Redesigning a nanobody against a tail assembly chaperone, one step at a time

Our target is a tail assembly chaperone from Thermotogae, possibly one domain of it: MKHEIITPFYRKTVRINEYNVTFKPLPGSKIFLLSPALKIAPKLEKGGIDLTTEELDAVLSLAEAVIDSWDFGPEKGEVLKVTKENIGLFQFTDLMKILTNSIMMAFPKGELEDFPEGSEKEQKTITKS
Our binder is a nanobody, and this is the starting design: QVQLQESGGGLVQAGGSLRLSCTTSGLTSRLPRISWFRQAPGEEREFVGAIRRRSGSTDYADSVKGRFTISRDNAKNTFYLQMNSLKTEDTAVYYCAASRYNFLRSSESYDYWGQGTQVTVSS

Modelled complex:
Amino acid sequence: MKHEIITPFYRKTVRINEYNVTFKPLPGSKIFLLSPALKIAPKLEKGGIDLTTEELDAVLSLAEAVIDSWDFGPEKGEVLKVTKENIGLFQFTDLMKILTNSIMMAFPKGELEDFPEGSEKEQKTITKS
Amino acid sequence: QVQLQESGGGLVQAGGSLRLSCTTSGLTSRLPRISWFRQAPGEEREFVGAIRRRSGSTDYADSVKGRFTISRDNAKNTFYLQMNSLKTEDTAVYYCAASRYNFLRSSESYDYWGQGTQVTVSS
Repeated sequence: MKHEIITPFYRKTVRINEYNVTFKPLPGSKIFLLSPALKIAPKLEKGGIDLTTEELDAVLSLAEAVIDSWDFGPEKGEVLKVTKENIGLFQFTDLMKILTNSIMMAFPKGELEDFPEGSEKEQKTITKS
Repeated sequence: QVQLQESGGGLVQAGGSLRLSCTTSGLTSRLPRISWFRQAPGEEREFVGAIRRRSGSTDYADSVKGRFTISRDNAKNTFYLQMNSLKTEDTAVYYCAASRYNFLRSSESYDYWGQGTQVTVSS
């Protein structure tokens, strides 16, 4: 399932409140958006409540790049353009769901472990010695 | 095939303690984040806490901080949720879940889920 995010044409639709939001993989031309958004990950882990304006802008920029389409708007048939400003209109809990899915689309491999726990410490020690 | 298995649920009086276990196998034994979620009747699944397999570092929902502790064994295939000072509000089905992301709390970021174990806290 998550390994299926390997082509630029993959799409995933997520129900967020009463709206449908369709996500796409991060385009390679926009890879520069990934690192700033990932630096926010510890704060997203804690529910995102203490994001600064700059941090919020970083994750909204990523969301804008990976939202392909949606039905979000004030009335049925009146779909707002996918922009950072319009993404920011979602209520906090819905916005956090959008930001979570944006990271998943932009960083589909995640942090799979290929070696024993504690090896990061051991690798640093071995490398420096 | 079962990749995550919870056990240890049951009935306990308020103020009591209970320990849940989660055994990971197959692909989930390589995933970096093991988390506990819970779901009360009529509610959505709620994040309880998580542990990073690699470092052992933990993260907890505010509602359980200081009462619940997540730990792992030396074999790294079994994770525990120690629940102390239980309240009737802790009554729920508790799920173990695994994710490739060390930093996300949303249930959507978890690909593998156990079947759940019932915890009932009586007053």

Numbering simply runs along each chain as shown, not by an antibody scheme. The structures here are computer models, and every effect on binding is a model's estimate, with nothing measured at the bench.

Now the site. The nanobody faces a mixed patch of the target: helices carrying Leu38, Ala41, Ile103 and Met104, and a loop running from Phe107 to Phe115 that includes two acids, Glu111 and Glu113. In the starting model, CDR3 does most of the work. The binder's Phe103 and Leu104 lie against the greasy helix residues, Tyr101 reaches Met104 and Phe107, and Arg100 holds the loop around Pro108. CDR1 and CDR2 add contacts nearer Glu113 and Phe115. The starting design is our first baseline.

Step 1. The swap is lysine in place of Pro32, in CDR1. Computed binding goes down, so the baseline stays. Pro32 rests against the target's Glu111 and Glu113, while the lysine gets no placement the model trusts. A positive charge near two acids sounds helpful, so charge doesn't explain this drop; losing proline's rigidity may matter more.

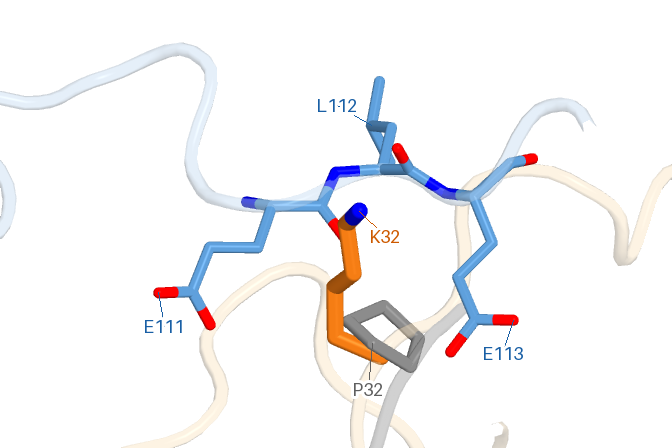
Lysine in place of Pro32, near the target's Glu111, Leu112 and Glu113; the old side chain is gray, the new one orange and the target blue. These views use one predicted model apiece and draw its polar contacts as dashes; the text follows the consensus of the predictions, so the two can differ.

Step 2. Three swaps arrive together: phenylalanine in place of Arg52 in CDR2, and tyrosine in place of Phe103 and isoleucine in place of Leu104, both in CDR3. Down goes computed binding, and the baseline holds. Arg52 has no steady contact at this stage, but Phe103 sits among the target's Leu38, Ala41, Ile103 and Glu111, and Leu104 touches Ile103. Tyrosine's extra hydroxyl may suit that greasy pocket poorly, though three swaps at once can't be told apart.

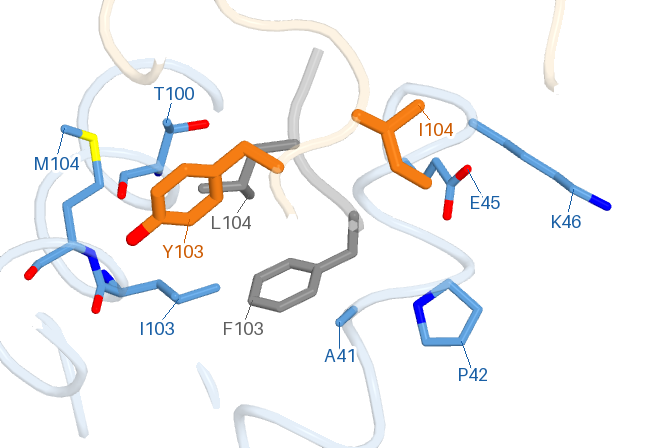
Tyrosine in place of Phe103 and isoleucine in place of Leu104, with the target's Ala41, Glu45, Ile103 and Met104 among the residues drawn.

Step 3. Isoleucine in place of Arg100, in CDR3. The model scores this one lower: computed binding goes down, and we keep the baseline. Arg100's side chain hydrogen-bonds to the backbone of the target's Pro108 and lies along Lys109, Gly110 and Leu112, while its own backbone pairs with that of Glu111. Isoleucine has no polar group to replace the side chain's hydrogen bond, which probably accounts for some of the loss.

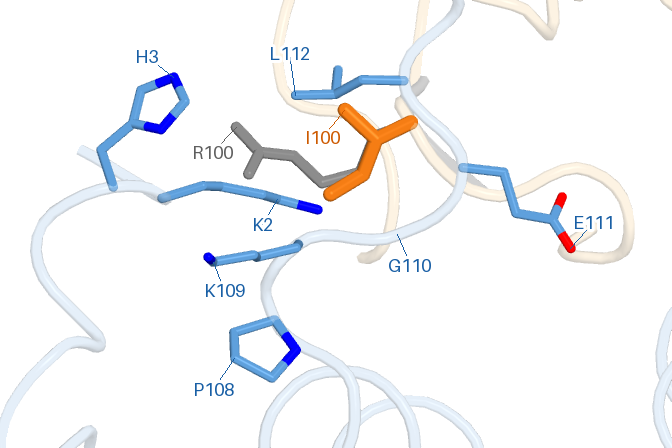
Isoleucine in place of Arg100, beside the target's Pro108, Lys109, Gly110 and Glu111.

Step 4. Valine in place of Tyr101, also in CDR3. Again computed binding goes down and the baseline is unchanged. Tyr101 covers the target's Met104, Phe107 and Gly110, and its side chain hydrogen-bonds to the backbone of Phe107. Valine is smaller and has no hydroxyl, so it likely gives up both the coverage and the bond.

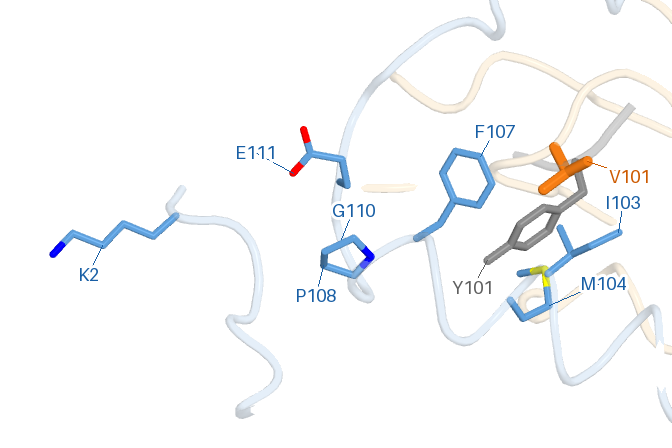
Valine in place of Tyr101, with the target's Met104, Phe107 and Gly110 among the residues drawn.

Step 5. Glycine in place of Asp59, in CDR2. Computed binding goes up, and this design becomes the new baseline. Asp59 only grazes the target's Lys46, and glycine makes no steady contact at all. The whole pose shifts, however. Ser29 now pairs backbone to backbone with Glu113, Arg30 reaches Leu112, and the binder's Glu44 forms a salt bridge with the target's Lys97; Arg105 loses its contact with Glu45. Why removing one aspartate should bring this about, the contacts don't say.

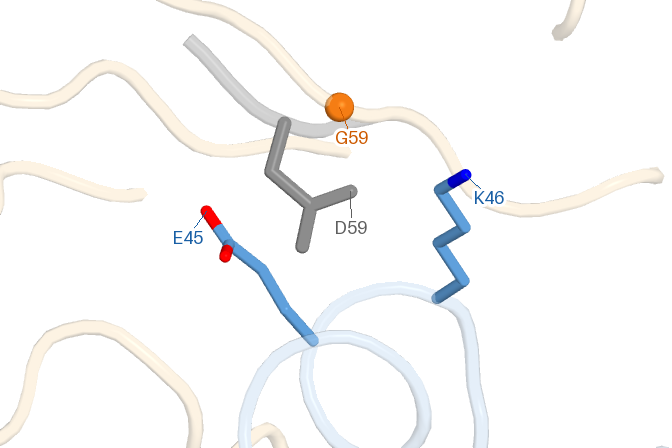
Glycine in place of Asp59, near the target's Glu45 and Lys46.

Step 6. Three swaps on the new baseline: arginine in place of Pro32, lysine in place of Asn102, and glutamine in place of Leu104. Computed binding goes down a long way, and the baseline stays. Pro32 had been resting on the target's Glu111 and Glu113, Asn102 hydrogen-bonding to Glu111, and Leu104 touching Thr100 and Ile103. None of the replacements is placed with confidence. Polar glutamine is a doubtful partner for Ile103, but the blame can't be divided among the three.

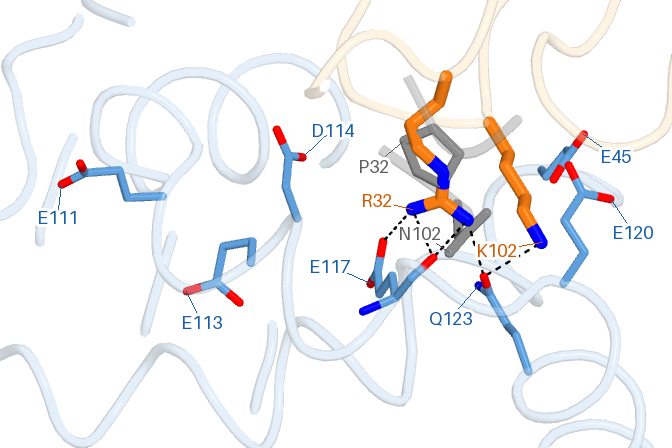
Arginine in place of Pro32 and lysine in place of Asn102, with the target's Glu111, Glu113 and Asp114 among the residues drawn.

Step 7. Tyrosine in place of Ser29, leucine in place of Arg33, and phenylalanine in place of Tyr101. The result is a large drop in computed binding; no change of baseline. Ser29 contributes its backbone pairing with the target's Glu113, Arg33 merely brushes Glu45, and Tyr101 does the job we saw in step 4. Phenylalanine keeps the ring but lacks the hydroxyl that could bond to Phe107's backbone. That may hurt, yet the other two swaps could be equally responsible.

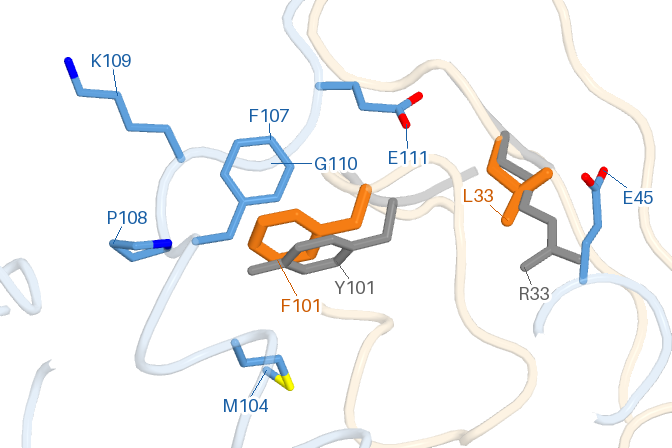
Phenylalanine in place of Tyr101 and leucine in place of Arg33, with the target's Glu45, Met104 and Phe107 among the residues drawn.

Step 8. Aspartate in place of Ser109, late in CDR3. Computed binding goes down sharply, and the baseline survives. That's a big effect for a residue that only skims the target's Thr100 and Met104. Aspartate is larger than serine and charged, and either property could disturb a close fit; the sparse contacts don't settle it.

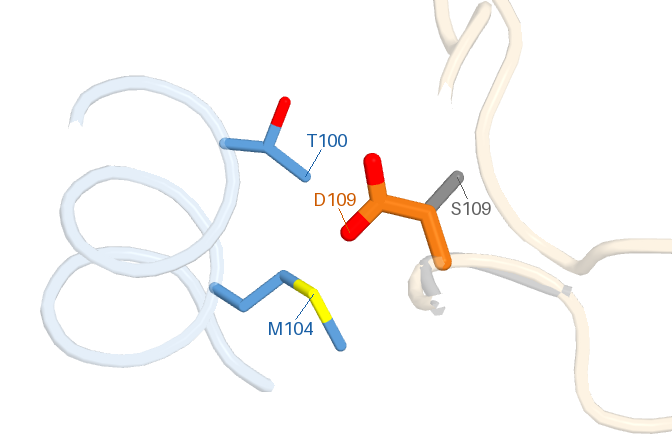
Aspartate in place of Ser109, next to the target's Thr100 and Met104.

Step 9. Same position, opposite character: leucine in place of Ser109. Computed binding goes down by a wide margin here too, and the baseline remains. The serine has the same light touch on the target's Thr100 and Met104, and leucine finds no dependable position. Since a charged and a greasy residue both fail in the model, their shared feature, being bigger than serine, is the likelier problem.

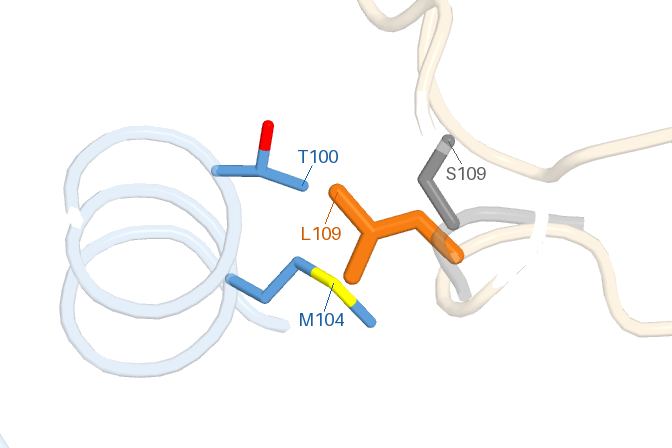
Leucine in place of Ser109, next to the target's Thr100 and Met104.

Step 10. Aspartate in place of Arg54 in CDR2, with histidine in place of Arg100 and leucine in place of Phe103 in CDR3. Computed binding goes down heavily, and we stay put. In the baseline, Arg54 lies on the target's Asp114 and Phe115, Arg100 grips the Pro108 to Glu111 stretch, and Phe103 fills in around Leu38, Ala41, Leu44 and Ile103. Aspartate would bring a negative charge close to Asp114, an unfavorable pairing, but all three positions lose something and no single culprit emerges.

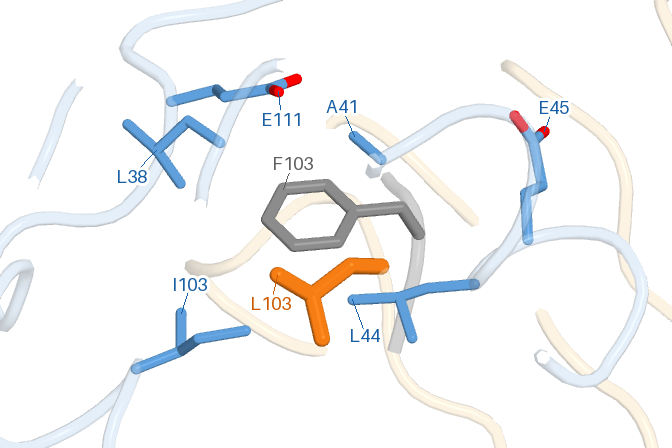
Leucine in place of Phe103, among the target's Leu38, Ala41, Leu44 and Ile103.

Step 11. Isoleucine in place of Ser29 and lysine in place of Arg30, both in CDR1, plus aspartate in place of Glu108 in CDR3. Computed binding goes up, and by a lot, so all three are carried forward in a new baseline. Ile29 lies against the target's Phe115 and Glu122, where Ser29 had offered a backbone pairing with Glu113. Lys30 trades Arg30's hold on Lys109 and Leu112 for a salt bridge with Glu122. Asp108 keeps the hydrogen bond to Asn101, and Arg52 picks up a salt bridge with Glu113. Pro32 and Tyr101 each lose a contact. A greasy side chain meeting Phe115 makes sense, but the gain belongs to the set, not to any one swap.

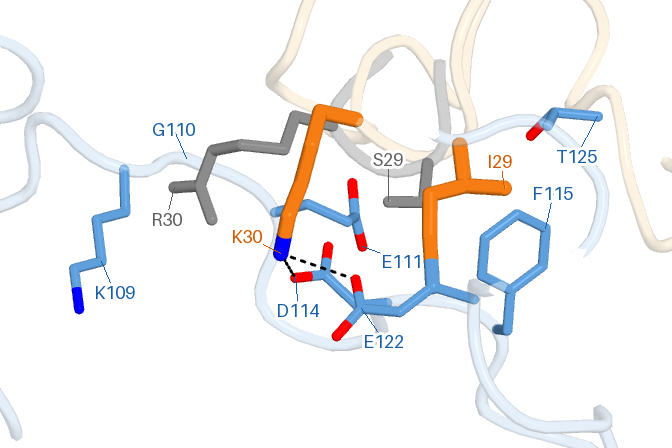
Isoleucine in place of Ser29 and lysine in place of Arg30, with the target's Glu111, Phe115 and Glu122 among the residues drawn.

Step 12. Serine in place of Arg105, in CDR3. A steep fall in computed binding, and the baseline stands. Arg105's side chain hydrogen-bonds to the backbone of the target's Glu45 and stretches over Lys46 and Gly47. Serine is polar but much shorter, so it probably can't cover the same ground.

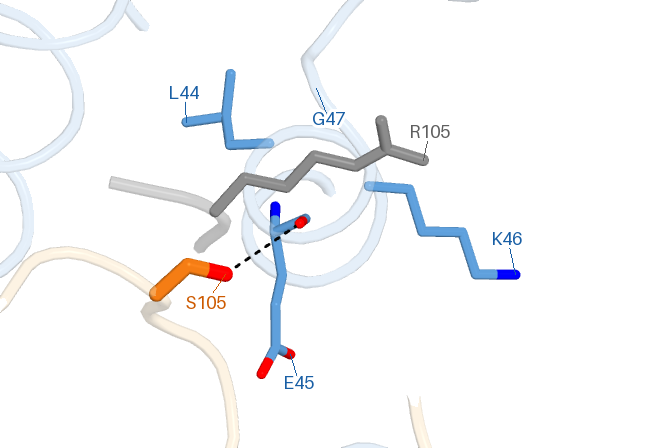
Serine in place of Arg105, near the target's Leu44, Glu45, Lys46 and Gly47.

Step 13. Lysine in place of Arg52, glutamine in place of Arg100, and tyrosine in place of Ser106. Computed binding goes down steeply, leaving the baseline as it was. Arg52 bridges to the target's Glu45 and Glu113, Arg100 holds the Pro108 loop, and Ser106 sits on Thr100. Lysine preserves the charge at 52, so charge alone doesn't explain the result. Tyrosine is far bulkier than serine and may crowd Thr100, but the trio can't be untangled.

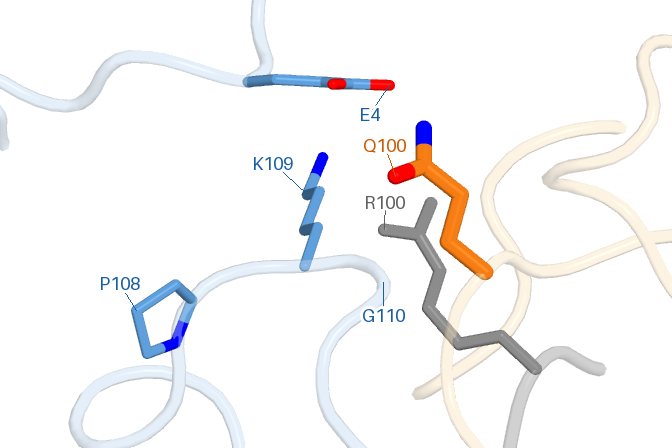
Glutamine in place of Arg100, near the target's Pro108, Lys109 and Gly110.

Step 14. Asparagine in place of Ser106, on its own. Computed binding goes down, again by a large amount, and the baseline holds. Ser106 rests on the target's Thr100, and the model can't place asparagine reliably there. Both residues are polar, which leaves asparagine's greater size as the plainest suspect.

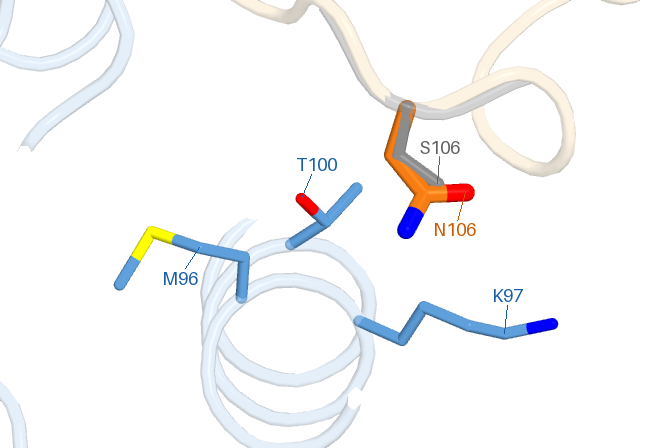
Asparagine in place of Ser106, near the target's Met96, Lys97 and Thr100.

Step 15. Asparagine in place of Gly26 and arginine in place of Lys30 in CDR1, with tyrosine in place of Phe103 in CDR3. Computed binding goes down a great deal; the baseline is kept. This time the new contacts are readable. Position 26 touches nothing steadily before or after. Arg30 loses the salt bridge to the target's Glu122, and Tyr103 reaches Ala41, Pro42 and Glu45 but no longer Leu44 or Ile103. The pose shifts, Arg52 lets go of Glu113, and Arg33 gains a salt bridge with Glu45 that evidently doesn't compensate. Arginine carries the same charge as lysine, so the lost bridge may owe more to the shift than to the residue.

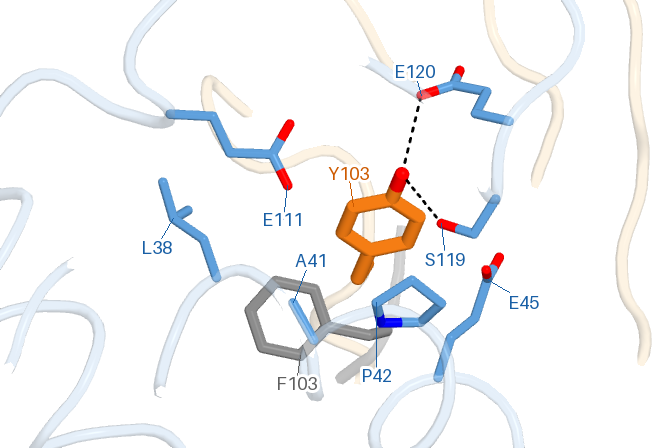
Tyrosine in place of Phe103, with the target's Ala41, Pro42 and Glu45 among the residues drawn.

Step 16. Glycine in place of Arg52, in CDR2. Computed binding goes down dramatically, and the baseline doesn't move. Arg52 makes salt bridges with the target's Glu45 and Glu113. Glycine has no side chain, so both must go, a likely cause of the fall.

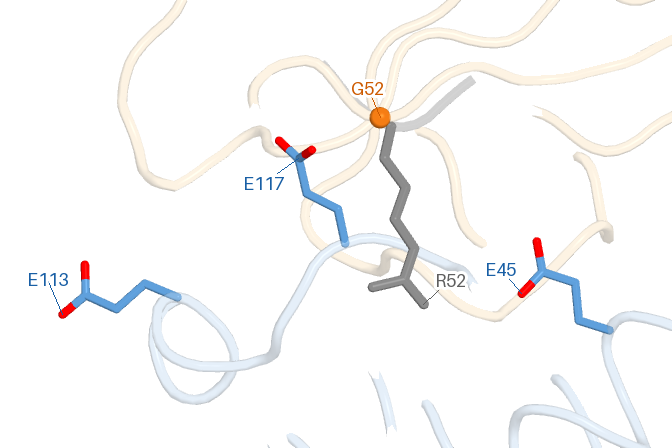
Glycine in place of Arg52, near the target's Glu45, Glu113 and Glu117.

Step 17. Tyrosine in place of Arg52. Computed binding goes down far here as well, with the baseline retained. Tyrosine restores bulk, but not the positive charge that pairs with the target's Glu45 and Glu113. Bulk alone, then, seems not to be enough.

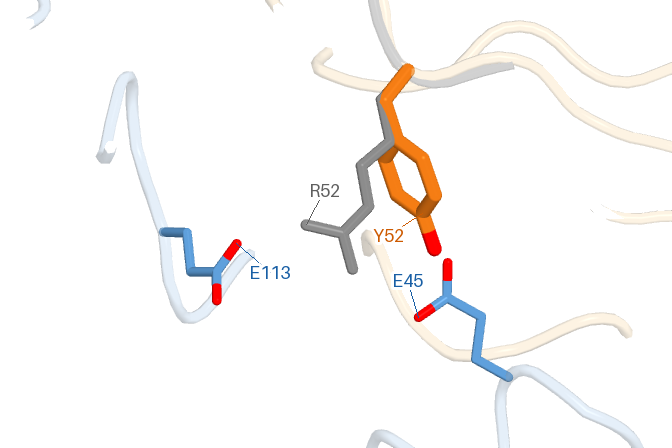
Tyrosine in place of Arg52, near the target's Glu45 and Glu113.

Step 18. Leucine in place of Ile29, leucine in place of Arg54, and tyrosine in place of Phe103. Computed binding goes down strongly, and the baseline stays. Ile29 and Arg54 both lie on the target's Phe115, while Phe103 sits among Ala41, Leu44 and Ile103. Leucine is about as greasy as isoleucine, so greasiness doesn't explain a loss at 29; the shares of the three swaps remain unknown.

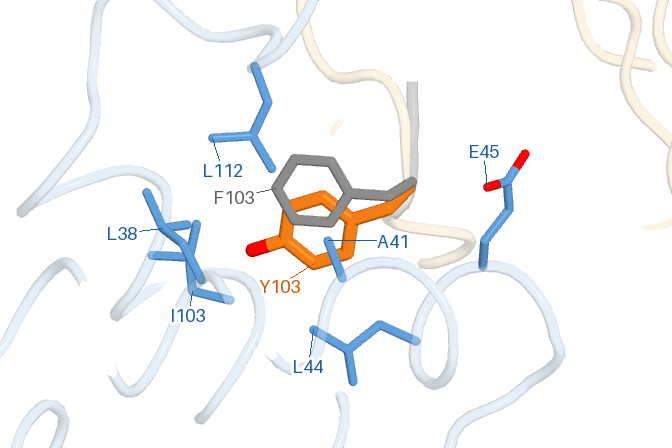
Tyrosine in place of Phe103, among the target's Leu38, Ala41, Leu44 and Ile103.

So the best design overall is the baseline from step 11, which carries glycine at 59, isoleucine at 29, lysine at 30 and aspartate at 108. Its computed binding is far above the start's, though the model is only moderately confident in its interface: QVQLQESGGGLVQAGGSLRLSCTTSGLTIKLPRISWFRQAPGEEREFVGAIRRRSGSTGYADSVKGRFTISRDNAKNTFYLQMNSLKTEDTAVYYCAASRYNFLRSSDSYDYWGQGTQVTVSS

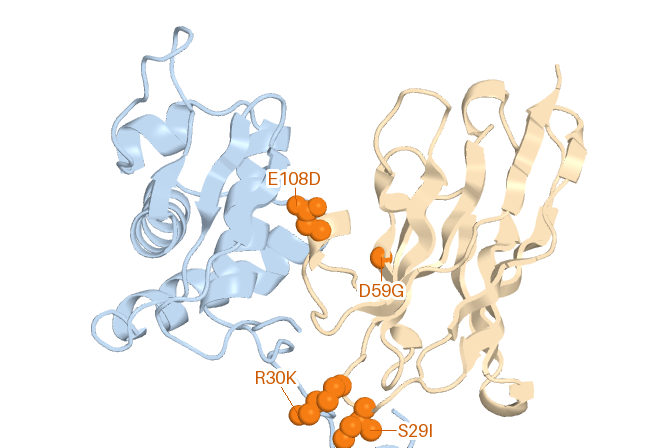
The whole final complex, target pale blue and binder pale orange, with the side chains that differ from the start as orange spheres.

What does this target want from a binder? The predictions favor a CDR3 that does several jobs at once. At 103 they favor phenylalanine among Ala41, Leu44 and Ile103; tyrosine and leucine appear only in losing sets, so the case is suggestive. Leucine at 104, against Ile103, rests on similar evidence. Tyrosine at 101 looks worth keeping for its ring and hydroxyl, with valine the clean test. Arginine at 100 suits the Pro108 loop, where isoleucine alone fails, and long arginine at 105 suits Glu45 to Gly47, where serine fails.

Around the acids, the predictions favor arginine at 52, facing Glu45 and Glu113; glycine and tyrosine each lose badly alone, while lysine was never tested alone. In CDR1, isoleucine at 29 by Phe115 and lysine at 30 by Glu122 look promising, but they arrived together with aspartate at 108. Proline at 32 is better left alone, even with acids nearby.

Finally, avoid bulk where CDR3 passes Thr100: serine is favored at both 106 and 109. And give up the aspartate at 59, where glycine alone raises computed binding for reasons the contacts leave open.